Student: The target is a bacterial protein containing a pyridoxamine 5'-phosphate oxidase N-terminal domain. Its site spans strands, loops and helices, and the binder is an 80-residue minibinder.

Target sequence: MADTRMSVEERESFLADVHVGVLSVPRKEGAAPLTVPVWYDYSPGDEVWLITGQESLKGQLLEVGTPVALVAQTEDTPYKYVSVEGRVTKIEPTSNESDLKPMAIRYLGEQKGIAYAAGSNEVASIRVSIQPERWFTVDYAKT

Starting binder: GLGHLRAALADIIAGPSDDDFRAFRYAVYAFFDDNDELFFSDPDDPDSAENTPESKETLREAGQLVDAYERELRAYERSQ

Co-folded model of the target and the binder:
């Protein structure tokens, strides 16, 4: 049987690669979830983390214990995606040096990432940590 | 924010590279992330963030920066 599912190592490696993630955050009963693109970081075996504005919609909705979903995908062959259901475990103040700078370097490269972090107001942002709980994966290269 | 988009566009204008265009695209996603209230607001609510003069100006400038990015990208692609 052709099996497109990723192994534990493969899904963690895929999520650890640089992607623009799509985060889904629950809203009030009866409303569709807020679904927005995000920068995120992940190391295999660890929690997912992201930085967002304290006054953004997602920043106001997220609390410790909030269930969320995060999808990362490729846009070219081989087509792959990972969808993670997780739960917020921590919300804390950010530090540009310890949080935004490494995040921006990850997406923009060293020079541009350093400049990006230098131009940002760390007081306006929070760091959100998410524990992965359930994984859905597809790797069409396995077909 | 807008400052990051302006800086990324300035890098493209100063001497475009594939990395410069990619950095602008990532900065747009960070702008969406940081400003999700501007894109997921109730247009019929006069107090919604998207209905303020400041929010309208922000969205207008972001659109102009994206338009400029697209013009630079097309010129760059023709030169390759």
């Amino acid at each position: 049987m052709a099996d497109t599912r990723m192994s534990v190592e493969e899904r963690e490696s895929f999520l650890a690669d640089v992607h623009v993630g799509v985060l889904s955050v629950p809203r009030k009963e009866g409303a569709a979830p807020l679904t927005v693109p995000v920068w995120y970081d992940y190391s295999p075996g660890d929690e997912v983390w992201l930085i967002t504005g304290q006054e953004s919609l997602k920043g106001q909705l997220l609390e410790v214990g909030t269930p969320v979903a995060l999808v990362a995908q490729t846009e070219d062959t081989p087509y792959k995606y990972v969808s993670v259901e997780g739960r917020v475990t921590k919300i804390e103040p950010t530090s540009n040096e310890s949080d935004l700078k490494p995040m921006a370097i990850r997406y923009l490269g060293e020079q541009k990432g350093i400049a990006y972090a230098a131009g940002s107001n760390e007081v306006a942002s929070i760091r959100v940590s998410i524990q992965p709980e359930r994984w859905f994966t597809v790797d069409y290269a396995k077909t | 924010g807008l400052g990051h988009l302006r800086a990324a566009l300035a890098d493209i204008i100063a001497g475009p590279s594939d990395d410069d265009f990619r950095a602008f695209r990532y900065a747009v996603y960070a702008f969406f992330d940081d400003n999700d209230e501007l894109f997921f607001s109730d247009p019929d609510d006069p107090d919604s963030a998207e209905n303020t003069p400041e929010s309208k100006e922000t969205l207008r400038e972001a659109g102009q920066l994206v338009d400029a990015y697209e013009r630079e990208l097309r010129a760059y692609e023709r030169s390759q």

How do they meet?

Tutor: Every structure and binding effect here is computed, not measured. The binder's second helix lays Y26, Y29, A30 and F32 across a largely hydrophobic surface formed by target V20, P37, W39, Y107 and L108. Binder D33 and D36 pair with target K58, while binder D11 and D20 pair with target K112. We'll call the best design so far the template.

Student: Would binder mutations F32→L and D33→S help or hurt the interaction?

Tutor: Help, by prediction, and this becomes the template. Both sit in helix 2. Leucine keeps phenylalanine's contact with target P37. Serine gives up contacts with target V38 and T52 and the K58 salt bridge, but hydrogen-bonds to K58 and the P37 backbone. A small polar group may fit better here, though this step doesn't separate the mutations.

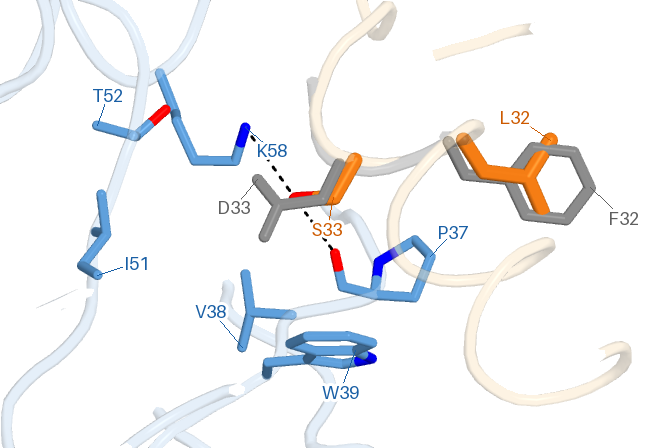
D33→S and F32→L near target P37, T52 and K58, with old side chains gray, new ones orange and target residues blue. Each close-up shows one of several predicted models, with close polar atoms joined by dashes; some don't hold up in repeat predictions, and the text doesn't count them.

Student: Evaluate H4→Q with Y29→L: better binder, worse binder, or equivalent?

Tutor: A worse binder, as modelled. In helix 1, glutamine keeps histidine's hydrogen bond to the target Y116 backbone and touches G119, but loses S120. Leucine still meets target V20 and P37, adding V38. The lost hydrogen bond or either missing ring could be responsible.

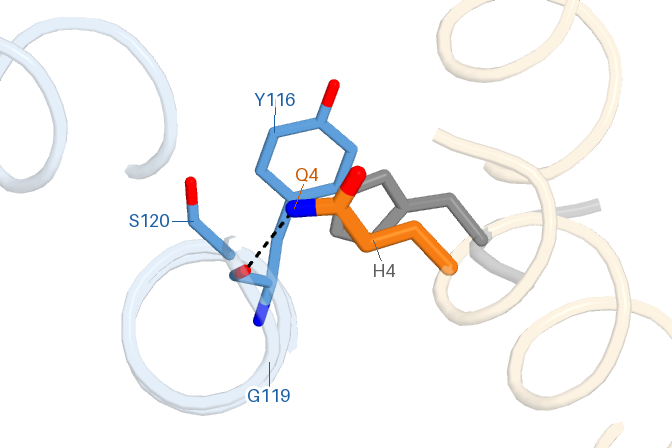
H4→Q beside target Y116, G119 and S120.

Student: Would swapping the template for the D34→L, D36→Y variant improve our hit?

Tutor: No, a large predicted setback, with no reliable placement of the binder. Binder D34 only grazes the target, but D36, in the loop after helix 2, pairs with target K58 and hydrogen-bonds to the L57 and K58 backbone. Tyrosine probably cannot replace that compact, charged anchor.

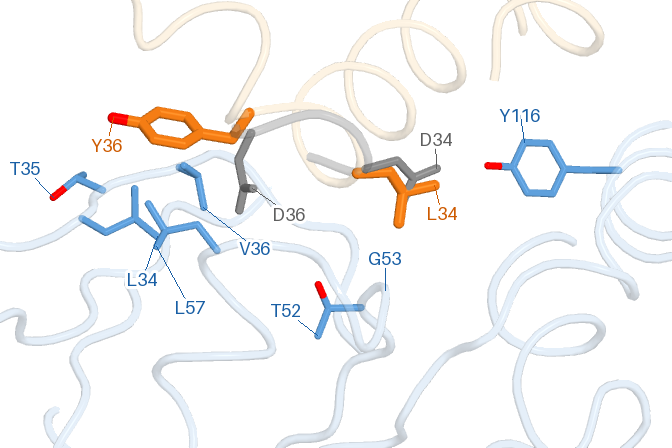
D36→Y and D34→L near target V36, L57 and Y116.

Student: What is the expected binding outcome of Y26→R, S33→P and D36→T?

Tutor: Probably greatly diminished binding, and no dependable complex emerges. Arginine puts charge where tyrosine meets hydrophobic target residues, proline can disrupt helix 2, and threonine cannot form a salt bridge with target K58. Any could contribute.

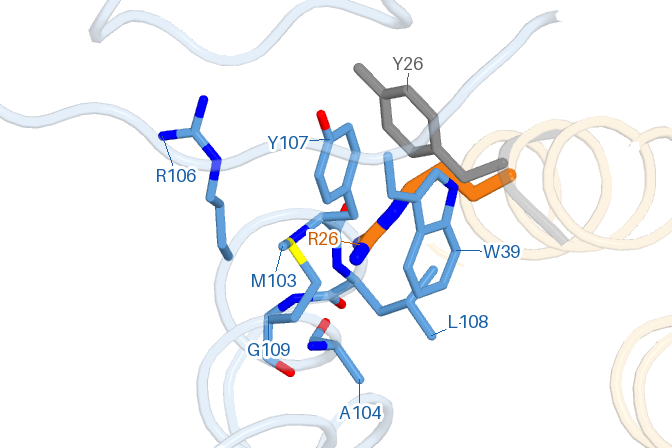
Y26→R laid onto the template's pose, near target W39, Y107 and L108.

Student: Would V28→L with P43→E help or hurt?

Tutor: Neither, really, in the prediction, so the template stays. These helix 2 and loop positions make no lasting target contact before or after. Binder H4 gains a hydrogen bond to target Y116, without evident benefit.

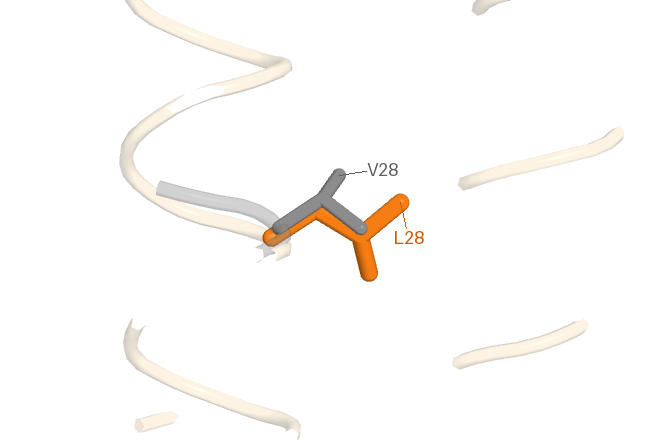
V28→L, with no target residue close enough to draw.

Student: Is the Y26→F, Y29→F variant better, worse, or equivalent?

Tutor: Equivalent in predicted binding, so we keep the tyrosines. Both rings retain their contacts, and binder F26 also reaches target V18. The hydroxyls appear dispensable on this hydrophobic surface.

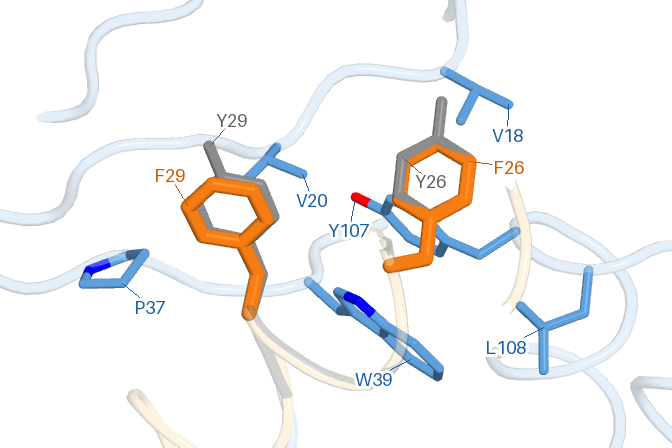
Y26→F and Y29→F against target V18, V20, P37 and W39.

Student: Would adopting L32→I, S41→G and Y69→A improve our hit?

Tutor: Yes, a predicted improvement, and all three carry forward. Isoleucine still rests on target P37, the loop glycine now brushes target L57, and position 69 in helix 3 stays out of contact. Binder F40 shifts from target R27 and L57 to V36. Glycine may let the loop settle differently, but no single mutation can take the credit.

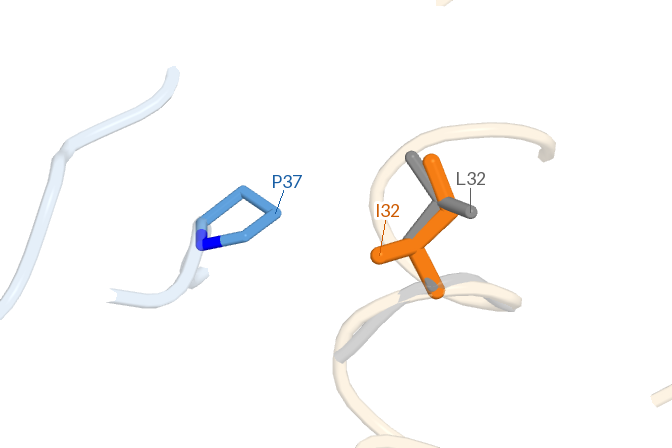
L32→I beside target P37.

Student: What should we expect from Y26→L with E37→K?

Tutor: Probably unchanged binding, and the template stands. Leucine keeps target Y107, L108 and the backbone-mediated bond to W39, but loses packing against V20 and W39. In the loop, lysine keeps target L57, adding S56 and a hydrogen bond to the E55 backbone. Either leucine suffices or lysine offsets a loss.

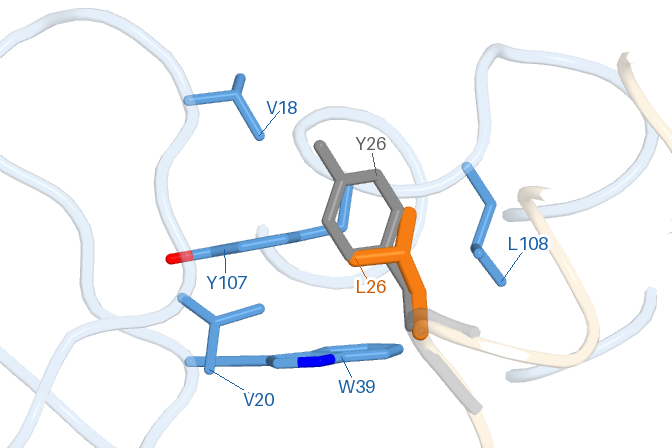
Y26→L among target V20, W39, Y107 and L108.

Student: Would D20→G, Y26→R and I32→R help or hurt?

Tutor: Hurt badly, the prediction says, leaving no trustworthy binding arrangement. Glycine removes an acid that pairs with target K112, and the arginines replace side chains lying against target W39 and P37. Burying charge there is plausibly costly.

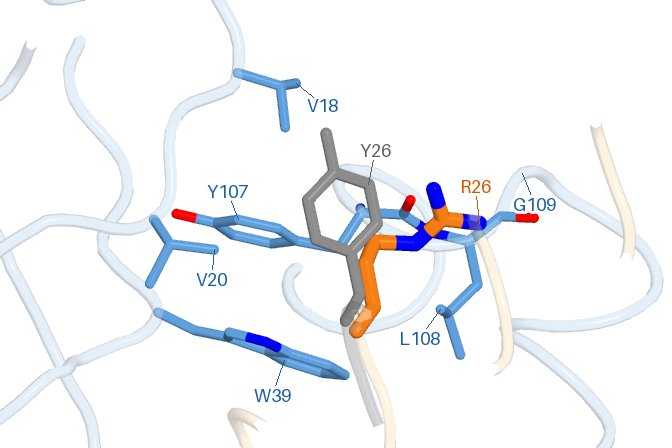
Y26→R laid onto the template's pose, near target V18, V20 and W39.

Student: How does H4→P with Y26→A rate: better, worse, or equivalent?

Tutor: A worse binder, as computed. Proline touches target Y116 but loses histidine's hydrogen bonds to it and S120. Alanine retains target W39 but cannot reach V20, Y107 or L108. Both losses may matter.

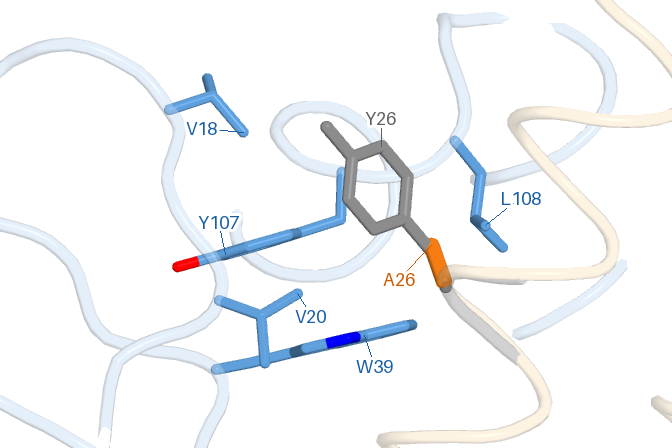
Y26→A facing target V20, W39, Y107 and L108.

Student: Would switching to D11→E, S33→T and E37→I improve our hit?

Tutor: No, a large modelled setback. In helix 1, glutamate loses aspartate's salt bridge to target K112. Threonine keeps serine's hydrogen bonds, and isoleucine still meets target L57. The lost bridge may contribute, but the contacts don't explain so large a drop.

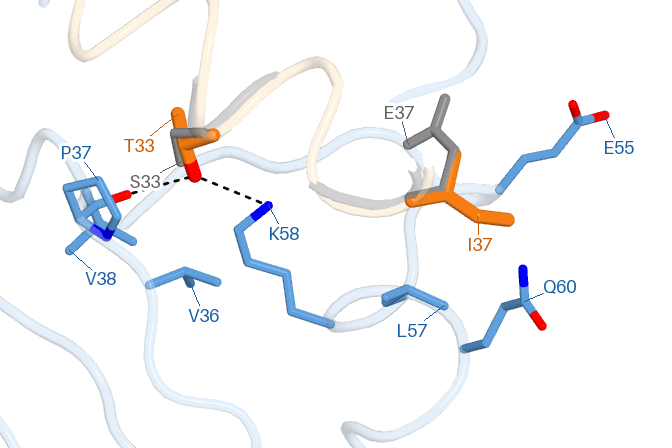
S33→T and E37→I near target P37, L57 and K58.

Student: What is the expected outcome of R22→L with S33→D?

Tutor: Probably diminished binding. In helix 2, leucine loses arginine's hydrogen bond to the target Y107 backbone. Aspartate restores the salt bridge to target K58, touches V38 and bonds to the backbone of W39 instead of P37. An added charge pair evidently guarantees no gain.

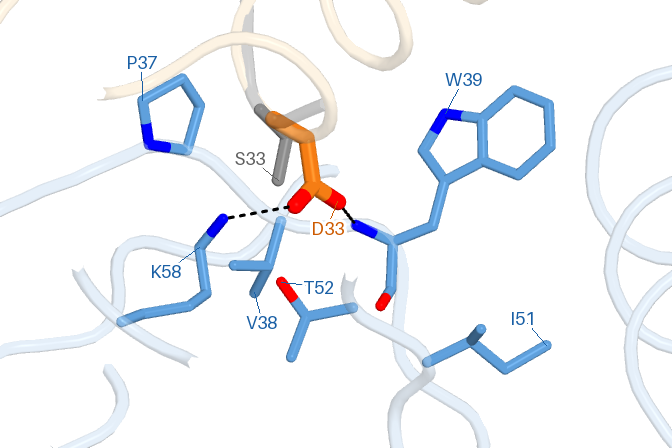
S33→D near target P37, V38, W39 and K58.

Student: Would D19→L with D20→S help or hurt?

Tutor: Hurt, by prediction. Early in helix 2, binder D19 only skims target K112, whereas binder D20 forms a salt bridge with it. Neither replacement holds a contact, and binder R22 loses its bond to target Y107. Negative charge seems useful here.

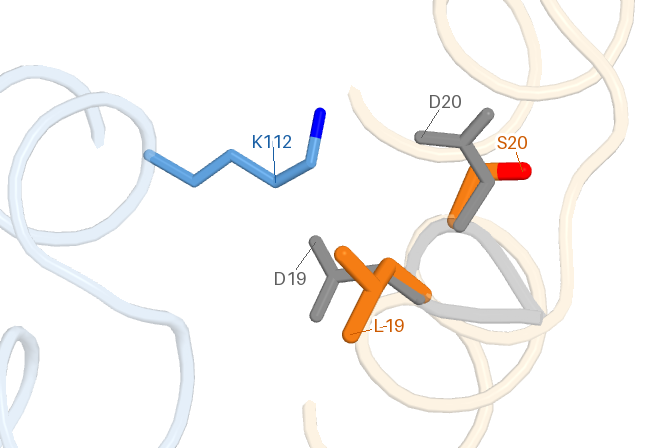
D20→S and D19→L beside target K112.

Student: Evaluate E61→T with Q64→E: better, worse, or equivalent?

Tutor: Equivalent, as modelled, so neither is kept. Both lie in helix 3, and neither the old nor the new side chains engage the target.

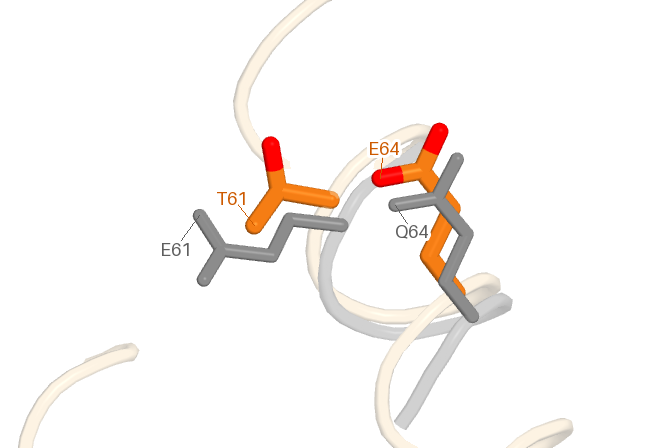
E61→T and Q64→E, with no target residue near enough to show.

Student: Would the D19→Y, A23→M variant improve on the template?

Tutor: No, a predicted setback. Tyrosine packs against target K112 and bonds to the L108 backbone, while methionine adds target L108 to alanine's K112 contact. However, binder R22 loses its bond to target Y107. The extra bulk may disturb how helix 2 sits.

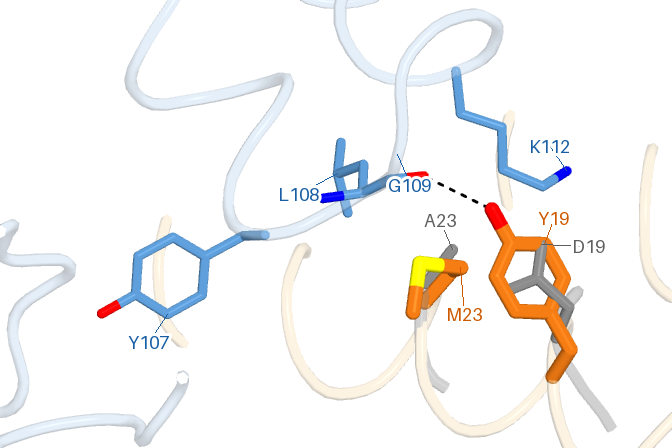
A23→M and D19→Y near target Y107, L108 and K112.

Student: What binding outcome is expected from E37→V with S55→G?

Tutor: Probably improved binding, and this becomes the template. Valine touches target S56 as well as glutamate's partner, L57. Binder position 55, in helix 3, has no lasting contact either way. A compact hydrophobic group may suit the target's leucine, but this step doesn't isolate it.

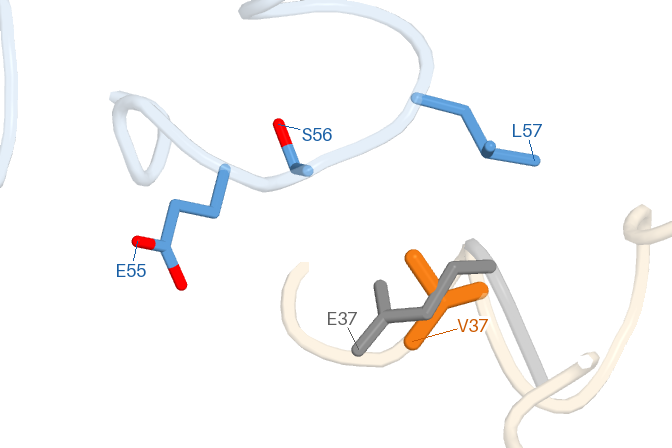
E37→V beside target E55, S56 and L57.

Student: Would A23→I with D36→I help or hurt?

Tutor: Hurt greatly, in the model. Binder I23 adds target L108. Binder I36 lies against target V36 and L57 but forfeits aspartate's hydrogen bonds and salt bridge. New bridges from binder D34 and D44 to target K58 and K28, respectively, don't rescue it, suggesting that the acid's exact placement matters.

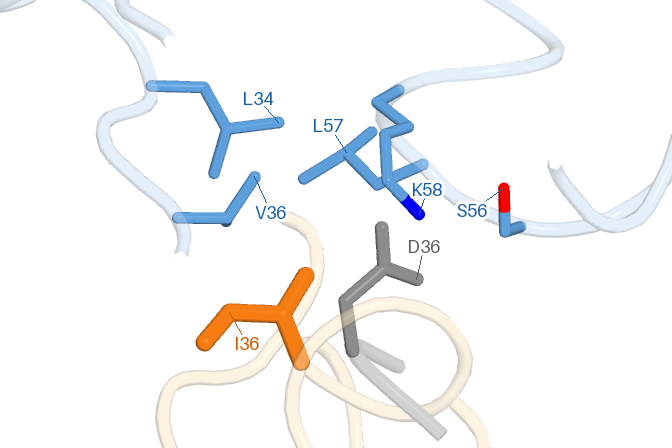
D36→I near target V36, L57 and K58.

Student: Does Y26→A with A30→P give a better, worse, or equivalent binder?

Tutor: A far worse binder, by prediction. Alanine keeps its backbone hydrogen bond to target W39 but loses all the ring's packing. Proline still touches target W39, yet may distort helix 2. New contacts between binder R22 and target L108 don't compensate.

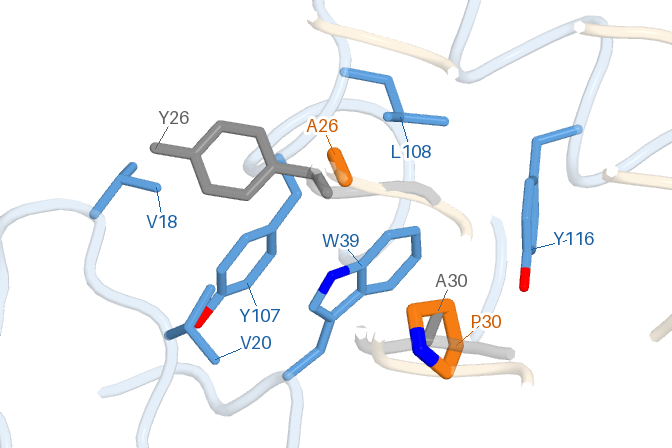
Y26→A and A30→P near target V20, W39 and L108.

Student: Would swapping in R22→S and D36→T improve our hit?

Tutor: No, a large computed setback, with no credible docked structure. Serine is probably too short to reach the target Y107 backbone as arginine does, and threonine lacks aspartate's charge for target K58.

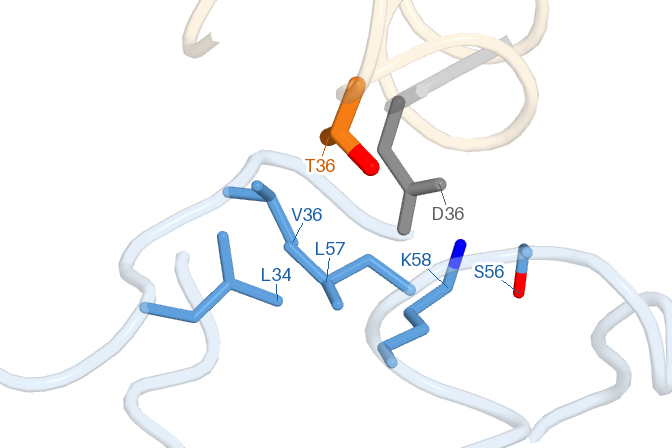
D36→T near target S56, L57 and K58.

Student: Which design ranks best overall?

Tutor: The template carrying F32→I, D33→S, E37→V, S41→G, S55→G and Y69→A. It is predicted to bind far better than the start, with a confidently modelled interface.

Final binder: GLGHLRAALADIIAGPSDDDFRAFRYAVYAFISDNDVLFFGDPDDPDSAENTPEGKETLREAGQLVDAAERELRAYERSQ

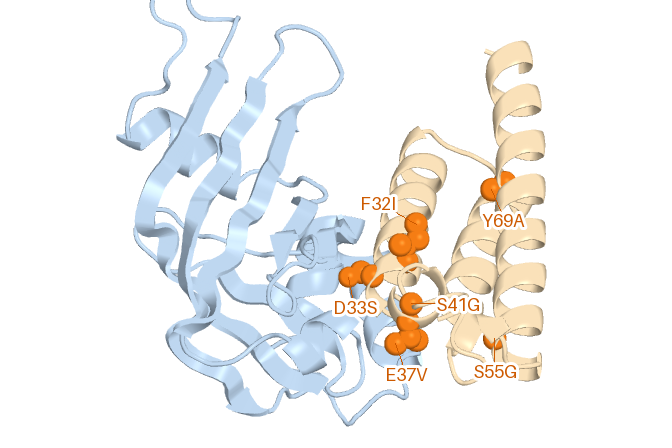
The final complex, with the target pale blue, the binder pale orange and side chains that differ from the start as orange spheres.

Student: So what does this target want from a binder?

Tutor: The predictions favor a hydrophobic face on helix 2, flanked by polar anchors. Binder position 26 suits a sizeable hydrophobic side chain: tyrosine, phenylalanine or possibly leucine. An aromatic at 29, alanine at 30 and isoleucine at 32 complete the face over target V20, P37 and W39.

Around target K58, they favor binder S33 and especially D36, since every variant replacing that aspartate fares far worse, though always alongside other mutations. Binder V37 and G41 suit the adjoining loop. Elsewhere, they favor binder D11 and D20 for target K112, binder R22 for the target Y107 backbone, and binder H4 for target Y116 and S120.

With the same caution about combined mutations, the predictions argue against arginine in the hydrophobic face, proline in the contacting helices, alanine at binder position 26 and extra bulk at 23.